# Reading a nanobody interface on a VOC domain protein

Our target was a VOC domain-containing protein from Actinomycetes, possibly a single domain of a longer chain.

Target sequence: MTPLNLIVLYVADIDSSRNFYAALGLPFTQEKHGAGPIHYSTELPGGAVLELYPRGGSASSRARLGFTVTDLPAAIAALQEVTPGALLRAPADLAYGHVAVVKDPDGNKIELVAA

Starting nanobody: QVQLAESGGGLVQPGGSLRLSCSASGGDLDILEMGWYRQAPGKQRELVASITFRGKPYTNYADSVKGRFTISRDNVEKRVYLEMNNLKPEDTAVYYCNAFDDEGEYWGQGTQVTVSS

Co-folded model of the target and the binder:
């Protein structure tokens, strides 16, 4: 058994990214480890940690993440409030559920599946 | 932007088999799901089968085709296949390829399947 325990996204603006992911209900804590940069951390359901680090002059992380949400319209509305234009694909019924696609502030595509 | 090309339709006798193929091209798209709908004369278009393109494949089948039709995919070539076995006259219809990507929904022009003696 090899559970995923850590995901780090290097992002252009950690505050913008924190606001985006927090709109899904994720409680972030600001952290700093030694001489390293200020970053945000949250523990996902299941125990994995998601961290948001400044990318500096490097390219932002490229990832596709999926989240199950209890109220898909409410999640979309909350995300668009903090990140205008986040909705890329309006909800549709696919074989595995009711699904929308949004973009985080760095352009990563995020899949939202209704619970 | 995305274009769907269907092939494999035709005339077959009851009990026969056909294999439909559909490929997606155009754009730099992330396909979420592809599938097949059909429309018989005087009837509404109905889902036949669908398959997801990310992670573990999830499939959905109309009750009327379960056990006779099998949908499968090729993620690399962005293709979907429908193996149709034990065909019946009520399967006669125009079959339309359907696809979803992150930005929209797309339809092919349709391919005729006719099951007749």
């Amino acid at each position: 058994m090899t559970p995923l325990n850590l995901i780090v996204l290097y992002v252009a603006d950690i505050d913008s990214s924190r606001n985006f992911y927090a709109a899904l209900g994720l409680p972030f804590t600001q952290e700093k480890h030694g001489a390293g940069p200020i970053h945000y951390s949250t523990e996902l359901p299941g125990g994995a940690v998601l961290e948001l680090y400044p990318r500096g002059g490097s390219a932002s992380s490229r990832a596709r993440l999926g989240f199950t949400v209890t109220d898909l319209p409410a999640a979309i509305a909350a995300l668009q409030e903090v990140t205008p234009g986040a909705l890329l694909r309006a909800p549709a019924d696919l074989a595995y559920g009711h699904v929308a696609v949004v973009k985080d502030p760095d352009g990563n595509k995020i899949e939202l599946v209704a619970a | 932007q995305v274009q769907l090309a269907e092939s494999g339709g035709g005339l077959v006798q009851p009990g026969g088999s056909l294999r439909l193929s559909c490929s997606a091209s155009g754009g730099d798209l992330d396909i979420l799901e592809m599938g097949w709908y059909r429309q018989a004369p005087g009837k509404q278009r109905e889902l036949v089968a669908s398959i997801t393109f990310r992670g573990k494949p999830y499939t959905n089948y109309a009750d009327s085709v379960k056990g006779r039709f099998t949908i499968s995919r090729d993620n690399v070539e962005k293709r979907v296949y429908l193996e149709m076995n034990n065909l019946k006259p009520e399967d006669t219809a125009v079959y339309y390829c359907n696809a979803f990507d992150d930005e929209g929904e797309y339809w092919g022009q349709g391919t005729q399947v006719t099951v007749s003696s």

The site comprised the target's strand residues A92, L94, V101, K109 and E111, and its loop residues R64, L88, R89, A95 and Y96. Numbering ran sequentially along each chain, without an antibody scheme.

However plausible they look, all structures and outcomes here were computed, not measured. Each candidate mutated the incumbent, our best binder so far, and was compared with it. We began without a reliable model of the complex.

## 1. D to Q at position 30

Carrying D to Q at position 30, the binder was predicted to attach with about equal firmness. This removed a negative charge from CDR1, but neither version could be placed reliably on the target. We kept D30.

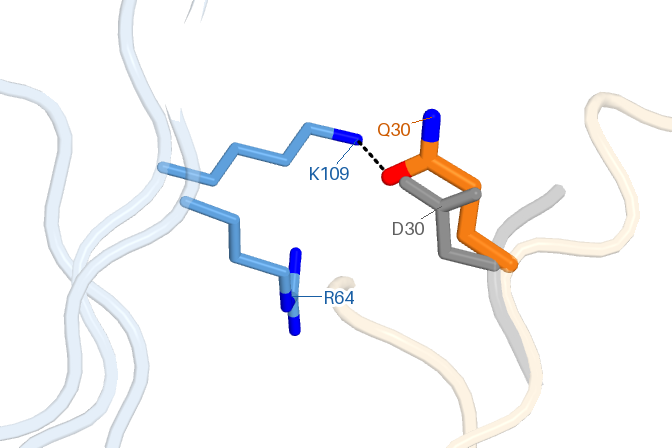
D to Q at binder position 30, with the old side chain gray, the new one orange, and target R64 and K109 blue. Only one of the repeated predictions is pictured each time, with dashes for its possible hydrogen bonds; the description keeps to bonds found in a majority of the models.

## 2. E to Y at position 33

With E mutated to Y at position 33, predicted binding diminished. An aromatic ring replaced an acid in CDR1, but the complex remained too uncertain for contacts to explain the loss. E33 stayed.

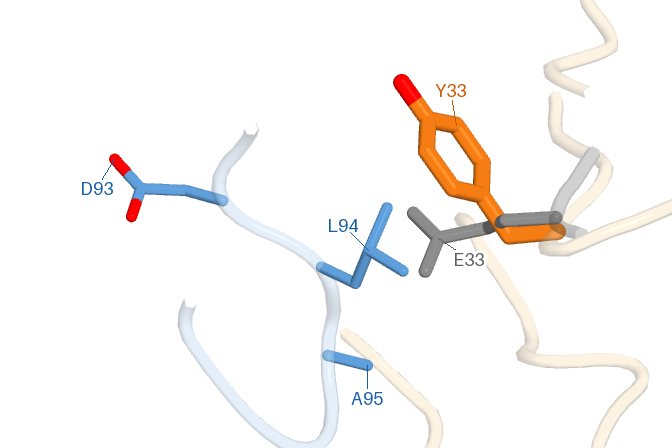
E to Y at position 33, with target D93, L94 and A95.

## 3. D to T at position 101

The variant with D to T at position 101, modelled with the target, seemed a stronger binder. We now had a credible complex, in which the backbone of this CDR3 residue hydrogen-bonded to target R89. Since that bond did not use the side chain, threonine may have helped by shaping the loop. This became the incumbent.

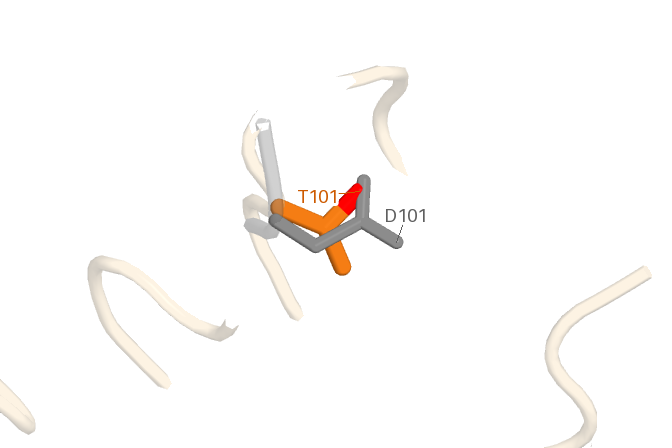
D to T at position 101, with no target residue near enough to draw.

## 4. D to E at position 102

Predicted affinity after D to E at position 102 stood far below the incumbent's. In CDR3, D102 had formed salt bridges with target R64 and K109 and nestled against target V101 and K109. Glutamate kept the charge, yet the model lost any dependable arrangement, perhaps because the longer side chain fitted poorly. We retained D102.

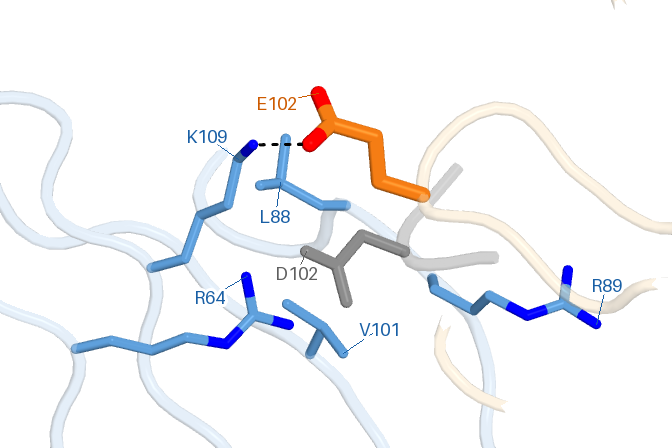
D to E at position 102, with target R64, L88, R89, V101 and K109.

## 5. D to N at position 102

Against the incumbent, D to N at position 102 likely lost on binding, and heavily. Asparagine kept roughly aspartate's size but could not form its salt bridges, and the complex again became uncertain. Similar size alone was apparently insufficient, so D102 remained.

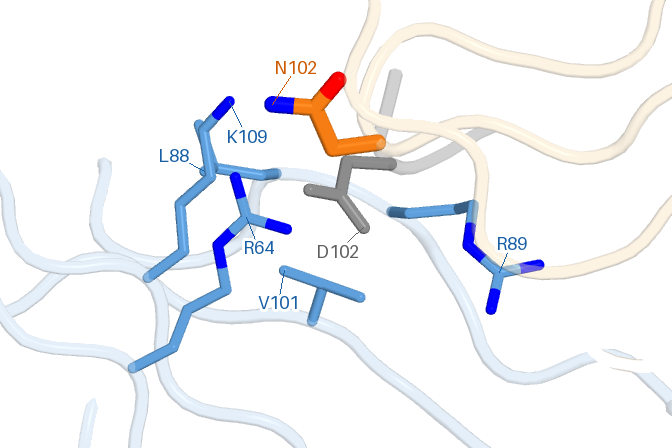
D to N at position 102, with target R64, L88, R89, V101 and K109.

## 6. D to N at position 28, L to P at position 32

Carrying D to N at position 28 and L to P at position 32, the binder was expected to attach far less firmly. In CDR1, D28 had paired with target K109, while L32 rested on target L94. No reliable complex survived. The lost charge, proline's backbone constraint, or both could have been responsible, and neither mutation was kept.

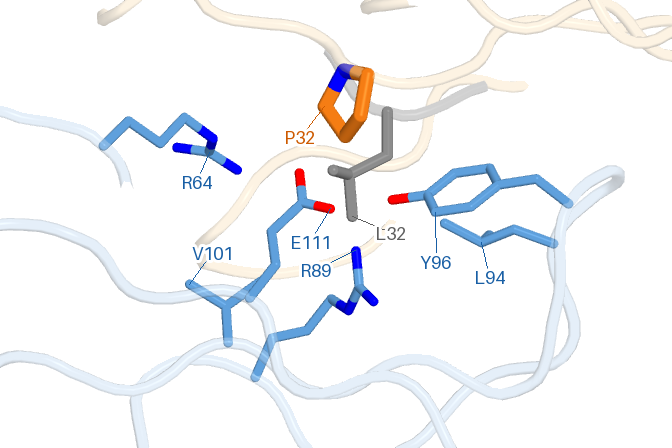
L to P at position 32, with target R64, R89, L94, Y96, V101 and E111.

## 7. F to H at position 100

Mutating F to H at position 100 enhanced computed binding. The CDR3 phenylalanine had lain against target A92 and L94. Histidine kept L94, gave up A92, and both touched and hydrogen-bonded to target R89. A polar ring seemed suited to this border between hydrophobic and charged surface. We adopted it, although binder E103 lost its salt bridge to target K109.

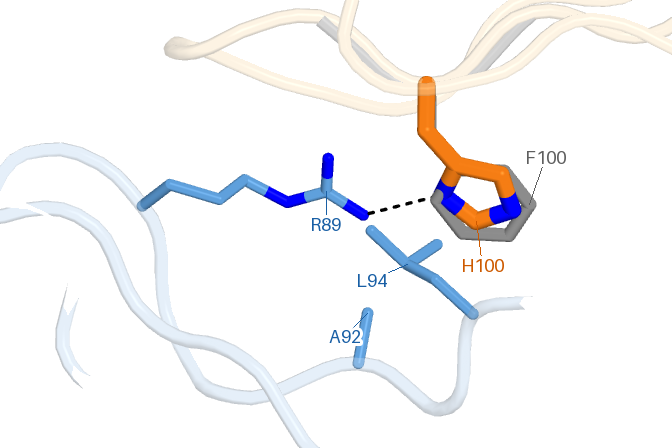
F to H at position 100, with target R89, A92 and L94.

## 8. D to E at position 102, with H100 present

The variant with D to E at position 102, modelled on the new incumbent, seemed a far weaker binder. Aspartate's salt bridges to target R64 and K109 again gave way to an uncertain complex. H100 had not made glutamate tolerable, and D102 stayed.

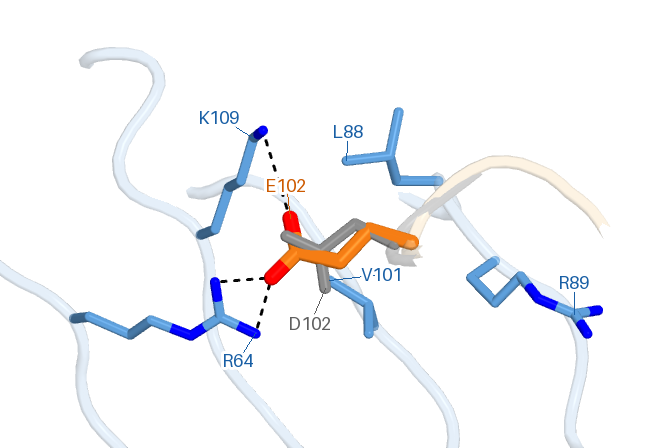
D to E at position 102, with target R64, L88, R89, V101 and K109.

## 9. T to S at position 52

Computed affinity after T to S at position 52 stood above the incumbent's. In CDR2, threonine had touched target A95 and Y96, whereas serine touched only Y96. The contacts did not explain the gain, though dropping a methyl group may have eased the fit. S52 was carried forward.

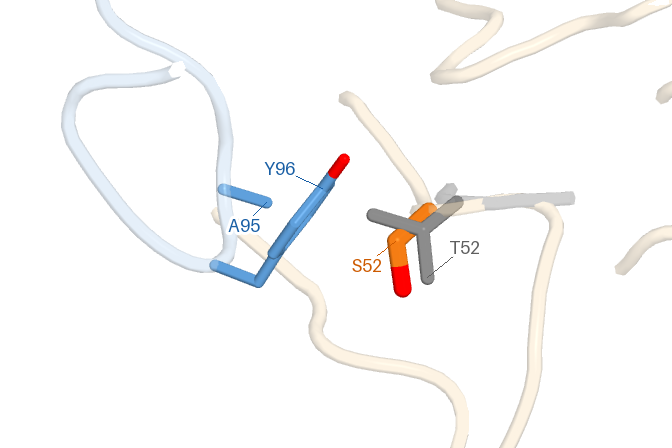
T to S at position 52, with target A95 and Y96.

## 10. Y to V at position 58, G to D at position 104

Against the incumbent, Y to V at position 58 with G to D at position 104 likely won on binding. In CDR2, the smaller valine preserved tyrosine's contacts with target A95 and Y96. In CDR3, glycine had only grazed target R89, while aspartate made a backbone hydrogen bond to it. We could not divide the credit, and kept both.

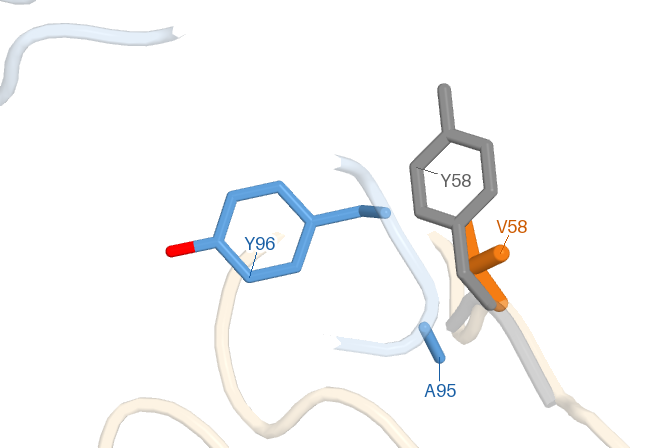
Y to V at position 58, with target A95 and Y96.

## 11. D to K at position 30, D to E at position 104

Carrying D to K at position 30 and D to E at position 104, the binder was predicted to attach less firmly. D30's salt bridge to target K109 disappeared, and lysine lay against the similarly charged target R64. E104 retained the backbone bond to target R89, while binder R54 left target R64 to pair with target E111. Charge reversal was the natural suspect, but was never isolated. Both mutations were dropped.

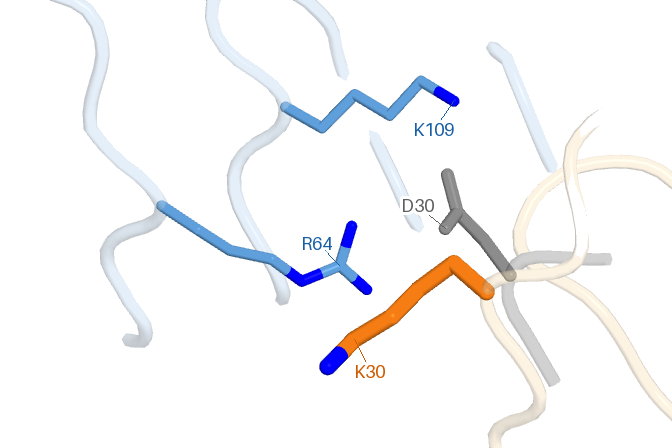
D to K at position 30, with target R64 and K109.

## 12. D to G at position 102

With D mutated to G at position 102, modelled binding diminished. Glycine lost aspartate's salt bridges and merely brushed target L88, R89 and V101. New charge pairs formed, from binder D30, R54 and E103 to target R64, E111 and K109 respectively, but apparently could not compensate. We kept D102.

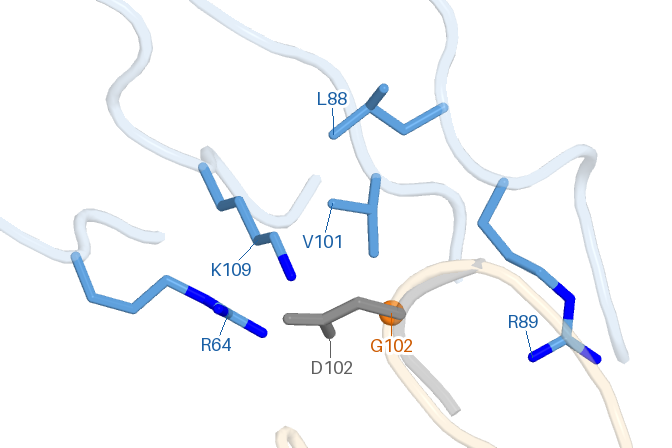
D to G at position 102, with target R64, L88, R89, V101 and K109.

## 13. L to R at position 32

The variant with L to R at position 32, modelled in complex, seemed a weaker binder. Arginine still lay on target L94 and V101, as leucine had, but brought positive charge near target R89. Binder H100 lost its hydrogen bond to R89, and D102 its contact with target V101, although E103 regained target K109. Repulsion plausibly unsettled this patch, and L32 stayed.

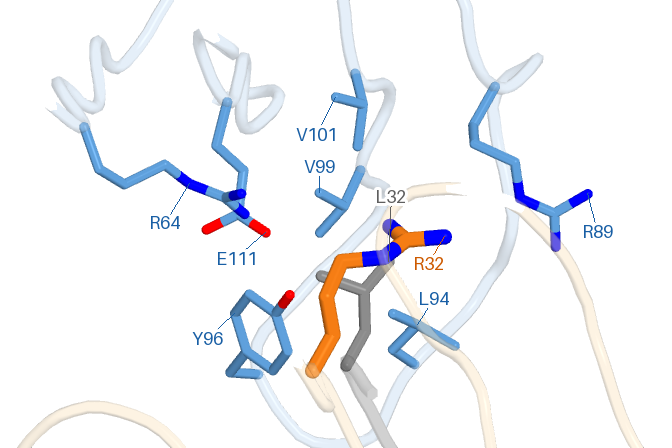
L to R at position 32, with target R64, R89, L94, Y96, V99, V101 and E111.

## 14. D to F at position 102

Expected affinity after D to F at position 102 stood below the incumbent's. The ring pressed against target R64, V101 and K109 but could not reproduce aspartate's salt bridges, and binder D30 switched from K109 to R64. Hydrophobic bulk seemed a poor substitute for polar bonding here, so D102 remained.

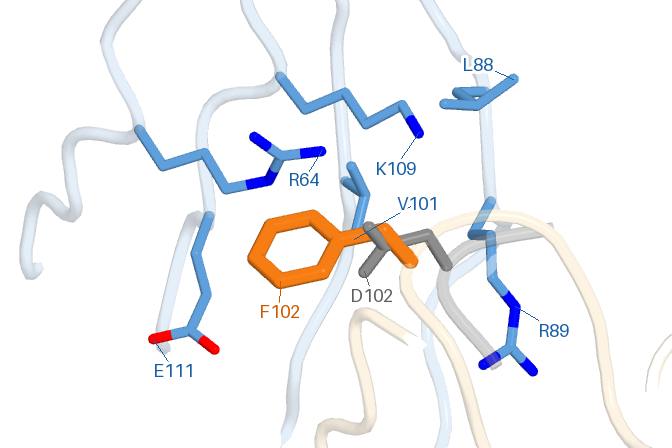
D to F at position 102, with target R64, L88, R89, V101, K109 and E111.

## 15. V to L at position 58

Against the incumbent, V to L at position 58 likely lost on binding. Leucine kept valine's contact with target Y96 but lost A95. Since both tyrosine and valine had reached A95, shape probably mattered more than size alone. We retained V58.

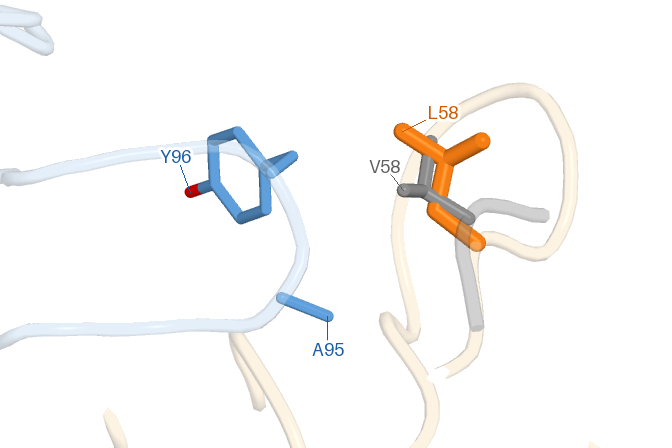
V to L at position 58, with target A95 and Y96.

## 16. T to M at position 59

Carrying T to M at position 59, the binder was expected to attach about as firmly. Either residue only skimmed target A95, suggesting that this CDR2 position contributed little. T59 stayed.

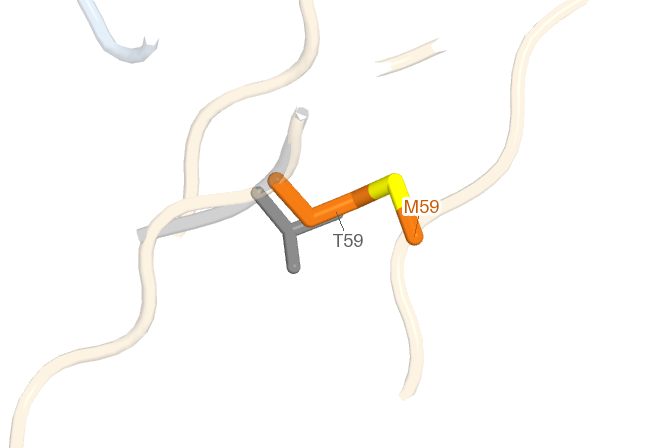
T to M at position 59, with no target residue near enough to draw.

## 17. D to E at position 28

Mutating D to E at position 28 roughly preserved predicted binding. Aspartate's salt bridge to target K109 became a glancing contact, so that bridge seemed dispensable, perhaps because other binder acids also engaged K109. The incumbent kept D28.

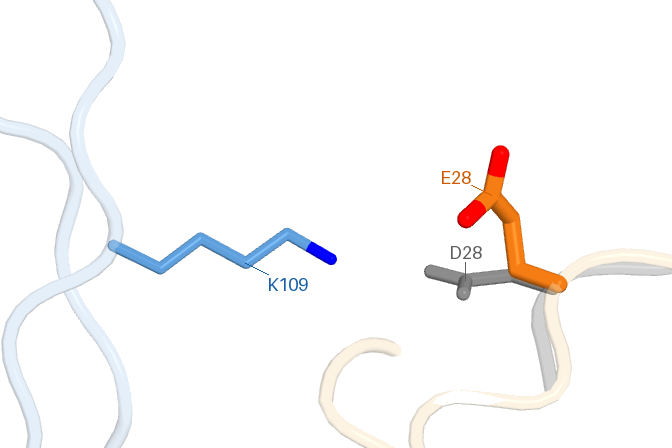
D to E at position 28, with target K109.

## 18. D to S at position 102

The variant with D to S at position 102, modelled with the target, seemed about equal as a binder. Serine lost the salt bridges but still nestled against target V101 and K109, and hydrogen-bonded to K109. Binder D30 and R54 also paired with target R64 and E111 respectively. Glycine had gained those pairs too, so serine's own contacts plausibly made the difference. The tie left D102 in place.

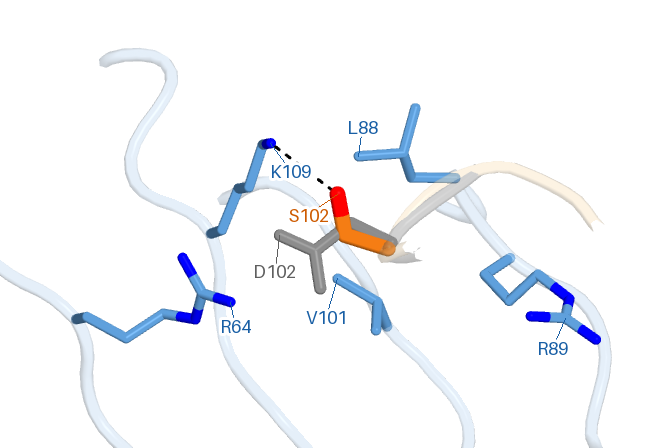
D to S at position 102, with target R64, L88, R89, V101 and K109.

## 19. E to N at position 33

Predicted affinity after E to N at position 33 stood below the incumbent's. Glutamate had lain along target L94 and A95 and hydrogen-bonded to A95's backbone. Asparagine kept that bond and L94, but both it and binder V58 lost their packing against A95. Binder R54 gained a salt bridge to target E111, yet the looser fit may have outweighed it. E33 stayed.

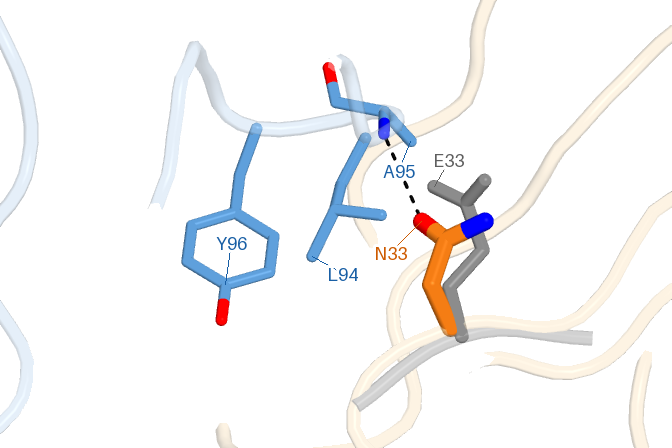
E to N at position 33, with target L94, A95 and Y96.

## What the predictions favored

The best design overall was candidate 10, carrying S52, V58, H100, T101 and D104. It was predicted to bind far better than the start, through a confidently modelled interface.

Final nanobody: QVQLAESGGGLVQPGGSLRLSCSASGGDLDILEMGWYRQAPGKQRELVASISFRGKPVTNYADSVKGRFTISRDNVEKRVYLEMNNLKPEDTAVYYCNAHTDEDEYWGQGTQVTVSS

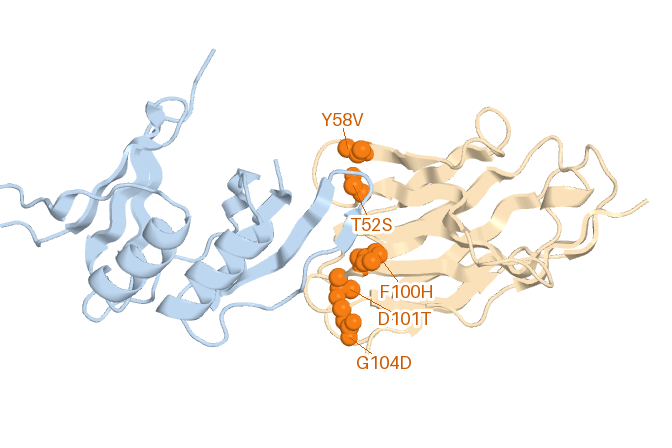
The final complex, with the target pale blue, the binder pale orange, and side chains differing from the start as orange spheres.

Facing target R64 and K109, the predictions favored acids, with binder D28, D30 and D102 all reaching K109. Position 102 needed a compact side chain that bonded to K109: aspartate or serine served, while glutamate, asparagine, glycine and phenylalanine did not.

At target R89, they favored hydrogen bonds, from the polar ring of binder H100 and the backbones of T101 and D104. Across target L94, A95, Y96 and V101, they favored a close fit from hydrophobic L32, glutamate at 33, small S52 and compact V58.

They argued against new positive charge near the target's arginines, at binder position 32 and possibly 30, and against losing the packing of positions 33 and 58 on target A95.